One lysine stands out on this target, a bacterial rubrerythrin diiron-binding domain. It projects from a helix into the middle of the modelled binding site, where a nanobody of 116 residues meets both its charged tip and its hydrocarbon stem.

Target sequence: MNKEVSKLLDEAIKLERNVADLYTIFNKLFPEDADFWSTLASEERNHAALLNSGKKTLLAVGMFPSELLVPQVQRIIDANSNLISLINNYGKAPPSRERAFNDALFLEQSAGEIHFQQAMKRVHSSDIMQTFQQLNKDDRDHILRIRNYMKEKEIKIHSHSMKQTQKNEQSL

Starting nanobody: QVQLVESGGGLVQPRGSLRLSCAASGFISRIMFMSWYRQAPGKEREMVSTIQVQADVTNYSDSVKGRFTISRDNAKNTVYLHMNSLKPEDTAVYYCNAFRLGNQPWGQGTQVTVSS

Predicted complex (target, then binder):
Amino acid sequence: MNKEVSKLLDEAIKLERNVADLYTIFNKLFPEDADFWSTLASEERNHAALLNSGKKTLLAVGMFPSELLVPQVQRIIDANSNLISLINNYGKAPPSRERAFNDALFLEQSAGEIHFQQAMKRVHSSDIMQTFQQLNKDDRDHILRIRNYMKEKEIKIHSHSMKQTQKNEQSL
Amino acid sequence: QVQLVESGGGLVQPRGSLRLSCAASGFISRIMFMSWYRQAPGKEREMVSTIQVQADVTNYSDSVKGRFTISRDNAKNTVYLHMNSLKPEDTAVYYCNAFRLGNQPWGQGTQVTVSS
């Protein structure tokens, strides 16, 4: 029971850190967008730090129904694996600006953050849990901020994934 | 572990030049990017220049483009920042940064002061 929830939290913390690393790469590669990516990277690192510091309390307070969470753990593990592969590929050949923004948009729309948010909704309110709920609101905001920035900067949203992307956005 | 040692900072007159060095040592495999950042008093740390290790692709902030050049000496595991046409606005502590997945160490920084 606690092993599965602890693993879920470890993978969620790892995901936040890996996303922060991705946005740090974009800060380095795209100076014209540096403030945008630096802000997002900092927010992801703050979220990881708060999850890590509050992990013991979350395990003690939250009775996450492990039966509903076990498939979510594997989805987060897969998201981390895919993200690590993406980052490694960028180390060999950097993305274009357009590709970088579309990869970020797709990543934010994937299931990893949504699954953790669903687990957080089932926990009774406390000062620590209210803080994590606010951080989840901030993370859901990232999709809109990336899309709005792309529109402002006239960066094309890739059409090949739009149907899957649009369905995922609407269910957020 | 990766250790970064900056050198070459100092006091320089406006329109002068400096070359900063960042020597990397330790477990340096899988470093993907080497960067220079700077932090002026009262300001946030900002990216100045980055070089992608495998591709030799370079990037510069708008404030230094055309004046600064990042370069790498693979044999010495050293990254340089050649700074020309220096302005008082370039006064800052300059930090070397390495990036690899899960590990992005910083040097201790080197002071660059451009005075009248």
């Amino acid at each position: 029971m606690n092993k599965e929830v602890s693993k879920l939290l470890d993978e969620a913390i790892k995901l936040e850190r890996n996303v922060a690393d991705l946005y740090t790469i974009f800060n380095k590669l795209f100076p014209e967008d540096a403030d945008f990516w630096s802000t997002l990277a900092s927010e992801e690192r703050n979220h990881a730090a708060l999850l890590n510091s509050g992990k013991k309390t979350l395990l003690a307070v939250g009775m996450f129904p492990s039966e509903l969470l076990v498939p979510q753990v594997q989805r987060i593990i897969d998201a981390n694996s895919n993200l690590i592969s993406l980052i490694n590929n960028y180390g060999k050949a950097p993305p274009s600006r357009e590709r970088a923004f579309n990869d970020a948009l797709f990543l934010e729309q994937s299931a990893g953050e949504i699954h953790f948010q669903q687990a957080m909704k089932r926990v009774h309110s406390s000062d620590i849990m209210q803080t994590f709920q606010q951080l989840n609101k901030d993370d859901r905001d990232h999709i809109l901020r990336i899309r709005n920035y792309m529109k402002e900067k006239e960066i094309k949203i890739h059409s090949h994934s739009m149907k899957q992307t649009q369905k995922n956005e609407q269910s957020l | 572990q990766v250790q970064l040692v900056e050198s070459g900072g100092g006091l320089v007159q406006p329109r002068g030049s400096l070359r900063l060095s960042c020597a990397a040592s330790g477990f340096i495999s899988r470093i993907m990017f080497m960067s220079w950042y700077r932090q002026a008093p009262g300001k946030e740390r900002e990216m100045v220049s980055t070089i992608q290790v495998q591709a030799d692709v370079t990037n510069y902030s708008d404030s230094v483009k055309g004046r600064f050049t990042i370069s790498r000496d693979n044999a010495k595991n050293t990254v340089y920042l050649h700074m020309n046409s220096l302005k008082p606005e370039d006064t800052a502590v300059y930090y070397c940064n390495a990036f690899r997945l899960g590990n992005q160490p910083w040097g201790q920084g080197t002071q660059v002061t451009v005075s009248s």

Residues are numbered sequentially along each chain, not by an antibody scheme. All structures and effects on binding described here come from computation, not experiment.

The lysine is the target's Lys28. At the start it forms hydrogen bonds with the binder's Ser35, Tyr37 and Asn97, while Phe33, Met47, Thr50 and Phe99 lie against it. The binder's CDR3 also reaches target Asp21 and Ile87, and its CDR2 meets target Leu29, Pro31 and the stretch from Tyr90 to Pro94.

## Design 1: A55P

The binder's Ala55, in CDR2, only grazes target Lys92 and Pro94. Replacing it with proline is predicted to be deleterious. Pro55 keeps just a faint contact with Lys92. So small a change in contacts explains little, though proline's ring may restrict the loop unfavorably.

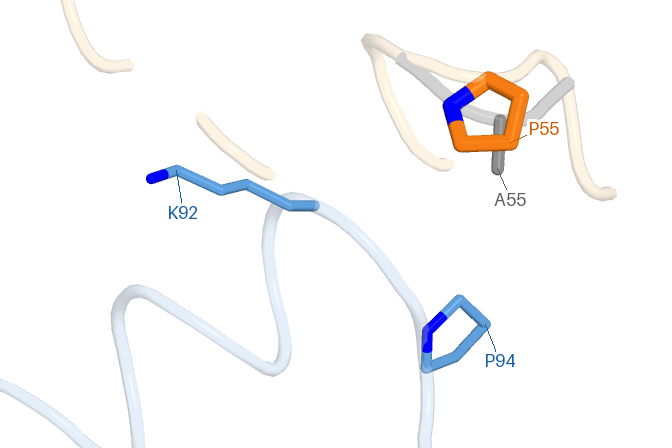
The A55P edit beside target Lys92 and Pro94, with the old side chain in gray, the new one in orange and the target's residues in blue. Only one of the repeated predictions is pictured each time, with dashes for its possible hydrogen bonds; the text counts only contacts that most of the models share.

## Design 2: S35W

Ser35 of the binder's CDR1 hydrogen-bonds to target Lys28. With tryptophan here, the nanobody is predicted to bind far worse. No reliable binding pose emerges, probably because the indole cannot fit in the crowded space around the lysine.

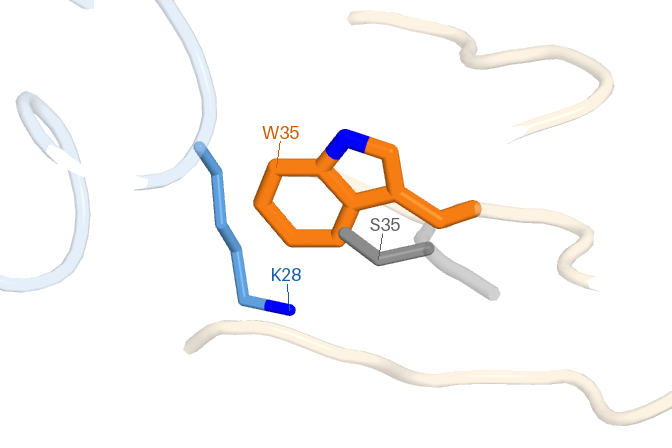
The S35W edit and target Lys28.

## Design 3: Q52L

In CDR2, the binder's Gln52 hydrogen-bonds to the backbone of target Tyr90 and Gly91 and rests on Pro94. The change to leucine is predicted to be beneficial, and this becomes the best design so far.

Leu52 gives up those hydrogen bonds but stays against Pro94. Elsewhere, the binder's Met32 gains target Ile25 and its Asn59 gains a bond to the Lys28 backbone. Asn59 no longer packs against target Leu29, and binder Tyr37 loses its bond to target Asn27. A nonpolar side chain plausibly suits the proline ring, and the small shifts elsewhere may contribute.

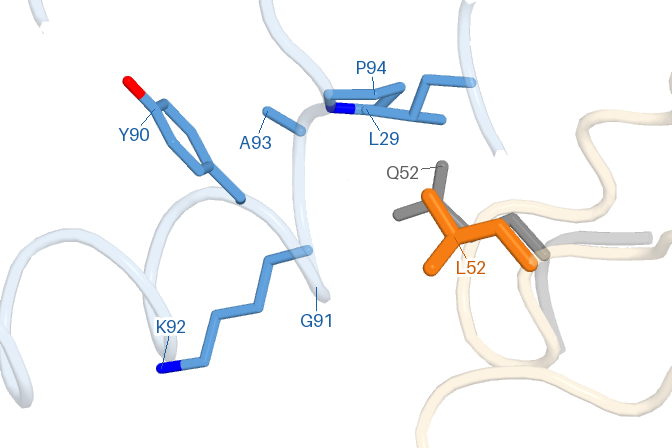
The Q52L edit with target Leu29 and the stretch from Tyr90 to Pro94.

## Design 4: M32N

With Q52L carried forward, the binder's Met32 in CDR1 lies against target Ile25 and Ile87. Asparagine in its place is predicted to be strongly deleterious. The complex has no dependable pose, which suggests that a short, polar amide cannot replace methionine's hydrophobic reach to the two isoleucines.

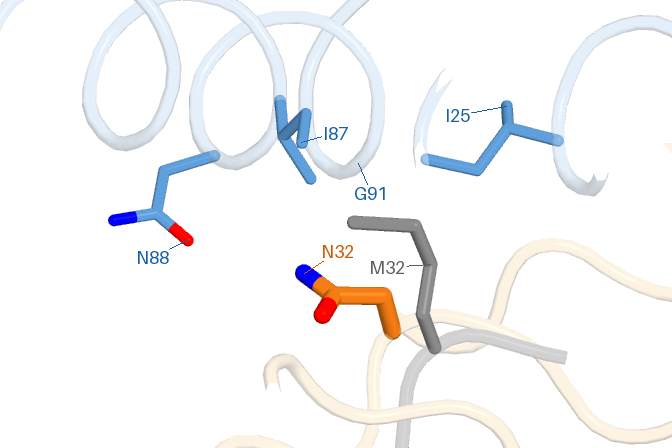
The M32N edit near target Ile25, Ile87, Asn88 and Gly91.

## Design 5: S35W with Leu52

The binder's Ser35, still bonded to target Lys28, is again changed to tryptophan, now with Leu52 present. Predicted binding is much worse than for the best design so far. Once more the pose is unresolved, so the CDR2 edit apparently makes no room for the ring.

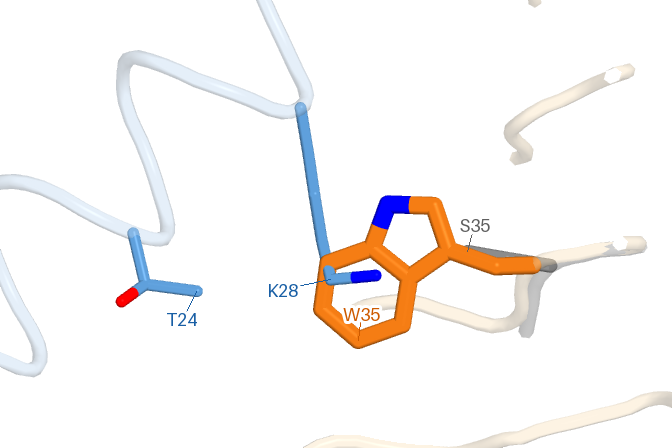
The S35W variant laid onto the earlier design's pose, with target Thr24 and Lys28.

## Design 6: S35Y

Tyrosine now replaces the same serine, the binder's hydrogen-bond partner for target Lys28. This edit is predicted to be highly deleterious. The nanobody adopts another pose, in which Tyr35 bonds to target Ser53. Although tyrosine keeps a hydroxyl, it seems, like tryptophan, too bulky to sit beside the lysine.

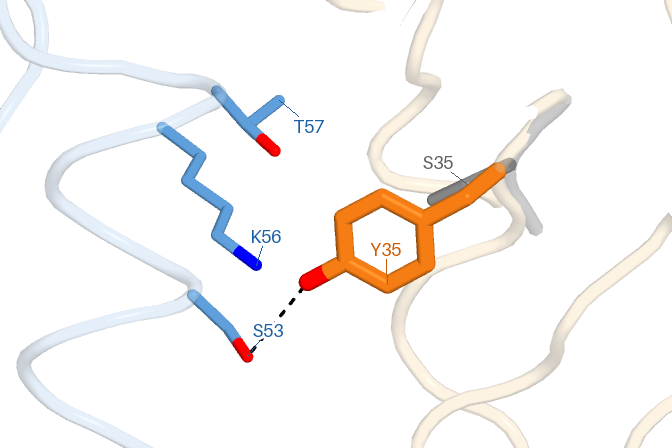
The S35Y edit with the old binder laid onto the new pose, near target Ser53, Lys56 and Thr57.

## Design 7: Q104E

Gln104 in the binder's CDR3 hydrogen-bonds to target Asp21. The glutamate variant is predicted to bind better. It becomes the best design so far, carrying both Q52L and Q104E.

Glu104 trades the aspartate for a salt bridge with target Lys28. The binder's Ser35 and Asn59 lose their hydrogen bonds to that lysine, while Met32 gains target Tyr90 and Gln54 gains target Lys92. Glutamate has almost the shape of glutamine, so the likely advantage is its negative charge, placed within reach of the lysine's positive tip.

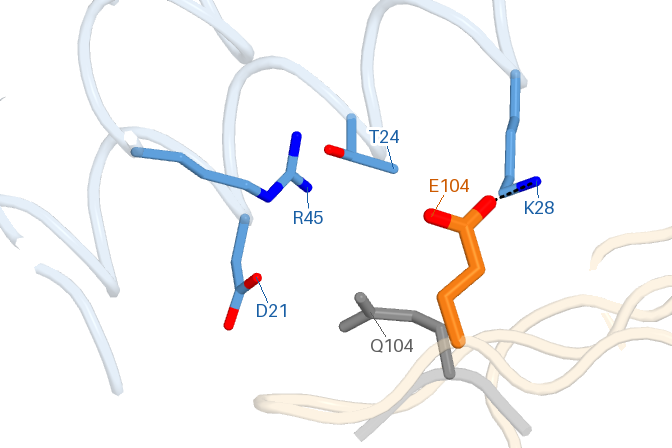
The Q104E edit with target Asp21, Thr24, Lys28 and Arg45.

## Design 8: L101M

The binder's Leu101, in CDR3, sits against target Asp21 and Ile87. Methionine here is predicted to be neutral, and leucine stays. Met101 keeps Ile87 and exchanges Asp21 for target Asn18 and Ile84. Either hydrophobic side chain appears to cover this patch adequately.

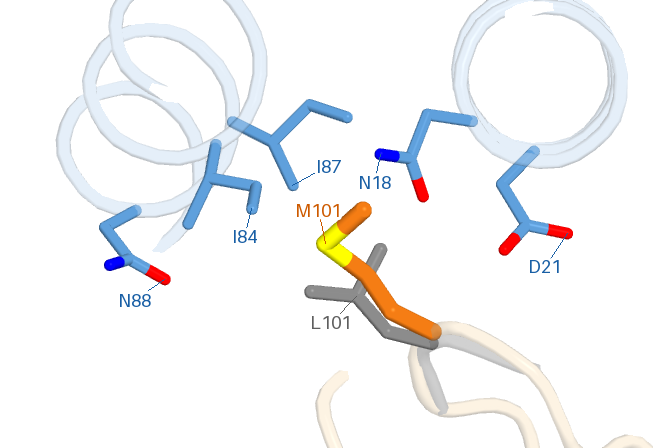
The L101M edit among target Asn18, Asp21, Ile84, Ile87 and Asn88.

## Design 9: V57F

Val57 in the binder's CDR2 touches target Pro94. Enlarging it to phenylalanine gives a design that is predicted to bind worse.

Phe57 reaches target Leu29 as well as Pro94, and the binder's Tyr37, Met47 and Thr50 gain contacts around target Asn27 and Lys28. However, binder Met32 leaves target Ile25 and Tyr90, and binder Gln54 leaves Lys92. The ring may nudge the nanobody so that one side of the interface gains at greater cost to the other.

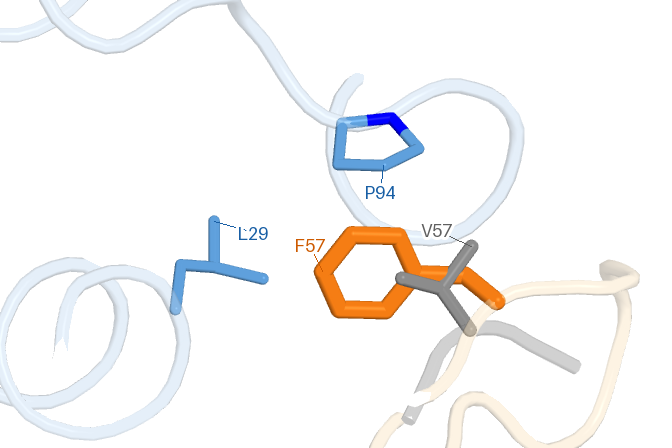
The V57F edit with target Leu29 and Pro94.

## Design 10: L52H

In the best design so far, the binder's Leu52 lies against target Gly91 and Pro94. A histidine there leaves predicted binding about the same, so leucine is retained.

His52 keeps both contacts and adds a hydrogen bond to the backbone of target Tyr90. The binder's Met32, Ala55 and Leu101 also pick up target Gly91, Pro94 and Ile84, respectively. The ring seems to fill the space as leucine does, and its hydrogen bond may only repay the cost of taking a polar group out of water.

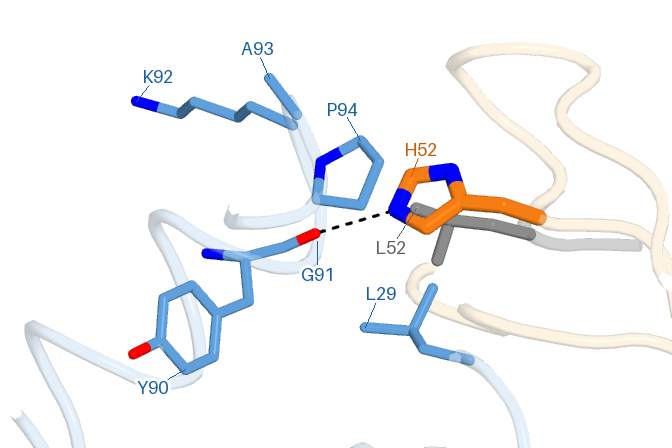
The L52H edit with target Leu29 and the stretch from Tyr90 to Pro94.

## Design 11: F99P

Phe99 of the binder's CDR3 spreads across target Asp21, Thr24, Ile25 and Lys28. Its replacement by proline is predicted to be severely deleterious. The nanobody docks differently, with Pro99 on target Ala49 and Leu50. Losing the broad nonpolar ring probably undermines the original pose, and proline may also distort the loop.

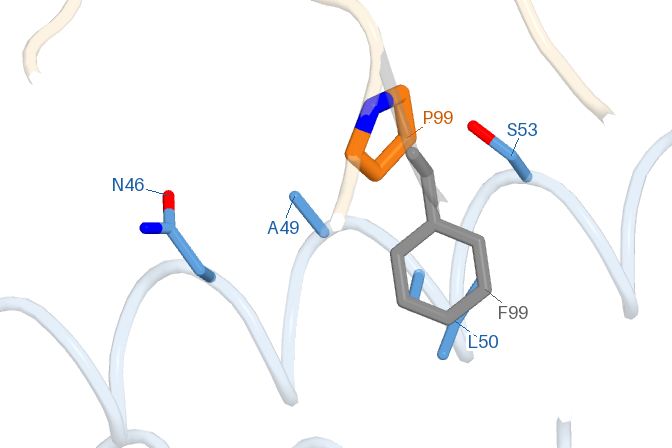
The F99P edit with the old binder laid onto the new pose, near target Asn46, Ala49, Leu50 and Ser53.

## Design 12: F99H

Histidine is next to replace the binder's Phe99 over target Asp21, Thr24, Ile25 and Lys28. The result is predicted to bind far worse.

His99 touches the same four residues. Binder Ser35 regains its bond to Lys28, and binder Met32 loses target Tyr90. These contacts do not account for so large an effect. A smaller, more polar ring may simply be a poor cover for the isoleucine and the lysine's stem.

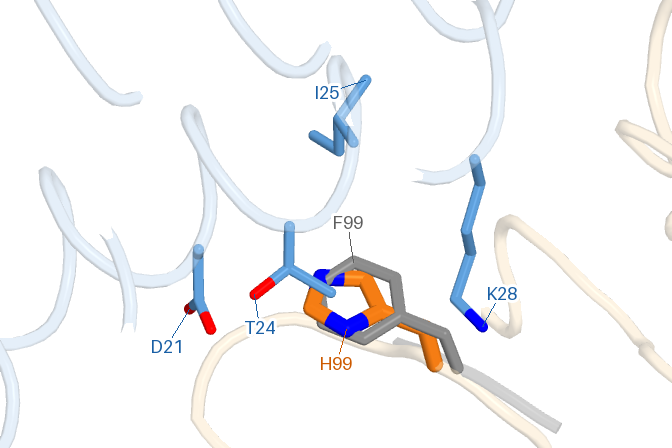
The F99H edit over target Asp21, Thr24, Ile25 and Lys28.

## Design 13: L52T

The binder's Leu52, which meets target Gly91 and Pro94, becomes threonine. This is predicted to be deleterious.

Thr52 only brushes target Leu29 and Pro94. Binder Met32 loses target Ile25 and Tyr90, and binder Gln54 loses Lys92, although Tyr37 and Asn59 recover their contacts with target Asn27 and Leu29. Threonine is probably too short to fill the space that leucine and histidine occupy.

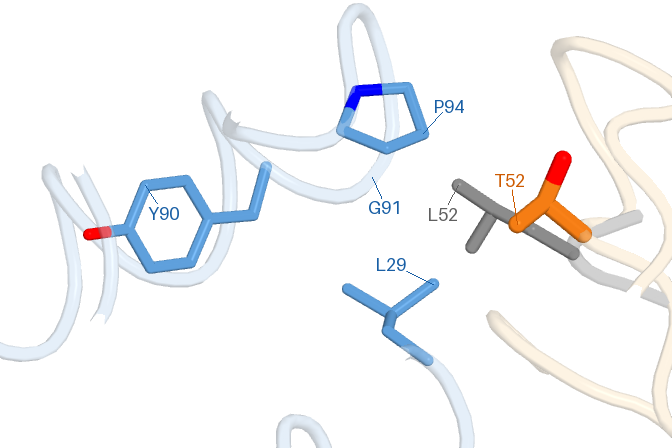
The L52T edit with target Leu29, Tyr90, Gly91 and Pro94.

## Design 14: N59V

Asn59 in the binder's CDR2 hydrogen-bonds to the backbone of target Leu29 and touches Pro31. With valine, predicted binding is much worse.

Val59 rests on both residues but cannot make the bond. The binder's Tyr37, Met47 and Thr50 gain contacts around target Asn27 and Lys28, while its Met32 loses target Ile25 and Tyr90 and its Leu52 loses Gly91. The backbone bond likely helps align the nanobody in a way that nonpolar contact cannot.

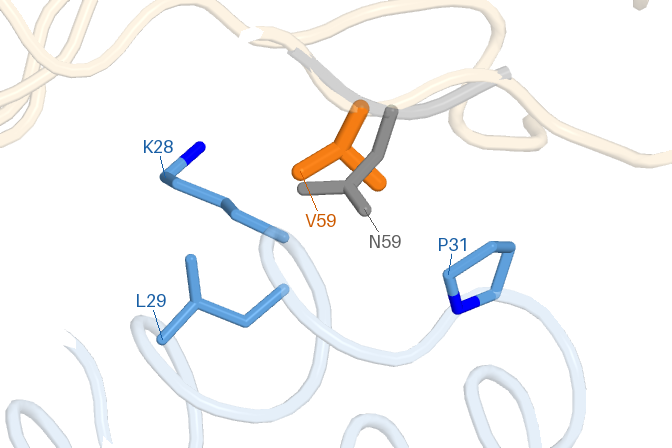
The N59V edit with target Lys28, Leu29 and Pro31.

## Design 15: F33W

The binder's Phe33, in CDR1, nestles against target Ile25, Lys28 and Leu29. Tryptophan at this position is predicted to be strongly deleterious. No trustworthy pose is found, presumably because the larger ring overfills a space that fits phenylalanine closely.

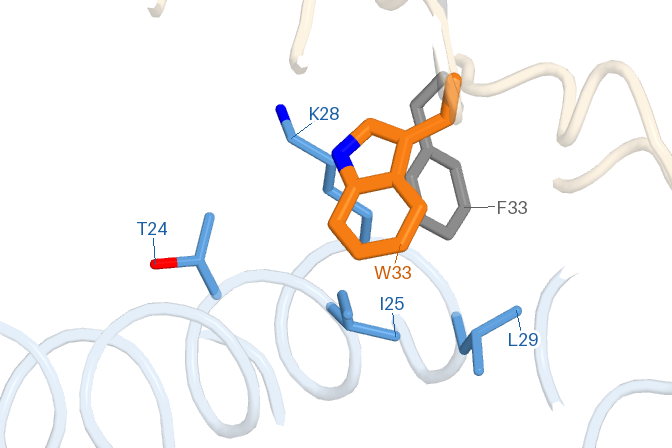
The F33W variant laid onto the earlier design's pose, with target Thr24, Ile25, Lys28 and Leu29.

## Design 16: L52D

Aspartate replaces the binder's Leu52 beside target Gly91 and Pro94. The design is predicted to bind far worse.

Asp52 makes no stable contact with the target. Binder Met32 loses target Ile87 and Tyr90 and binder Gln54 loses Lys92, while Tyr37 regains target Asn27. Aspartate is short, like threonine, and its charge probably adds a penalty beside a proline ring and backbone carbonyls.

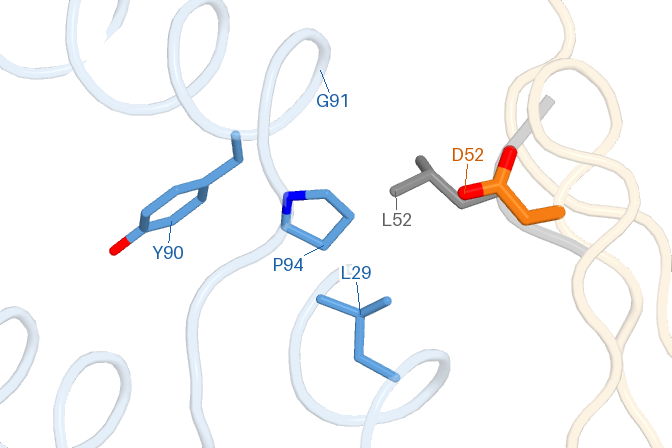
The L52D edit with target Leu29, Tyr90, Gly91 and Pro94.

## What the target wants

The best design overall is design 7, which carries Q52L and Q104E. It is predicted to bind better than the starting nanobody, and its interface is modelled with confidence.

Final nanobody: QVQLVESGGGLVQPRGSLRLSCAASGFISRIMFMSWYRQAPGKEREMVSTILVQADVTNYSDSVKGRFTISRDNAKNTVYLHMNSLKPEDTAVYYCNAFRLGNEPWGQGTQVTVSS

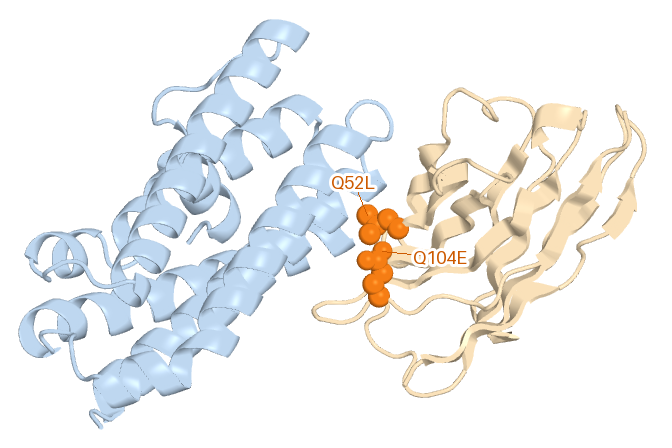
The final complex, with the target in pale blue, the binder in pale orange and the side chains changed by Q52L and Q104E as orange spheres.

The predictions favor a binder that satisfies both parts of target Lys28. Glu104 pairs with its charge, Tyr37 and Asn97 supply hydrogen bonds, and Phe33 and Phe99 lie along the side chain and against target Ile25. Phenylalanine is preferred at both positions, and neighboring binder position 35 does best when kept small.

Around this center, the predictions favor hydrophobic side chains at the binder's Met32 and at position 101, leucine or methionine, to cover target Ile87. Binder position 52 needs enough bulk to lie against target Gly91 and Pro94, which leucine and histidine both provide. Asn59 is favored for its bond to the backbone of target Leu29.

The binder edits to avoid, by these predictions, are larger aromatic side chains at 33, 35 and 57, proline at 55 or 99, more polar replacements at 32 or 99, a short or acidic residue at 52, and valine at 59. Added contacts do not by themselves improve predicted binding, especially when they come with the loss of Met32's packing on the target.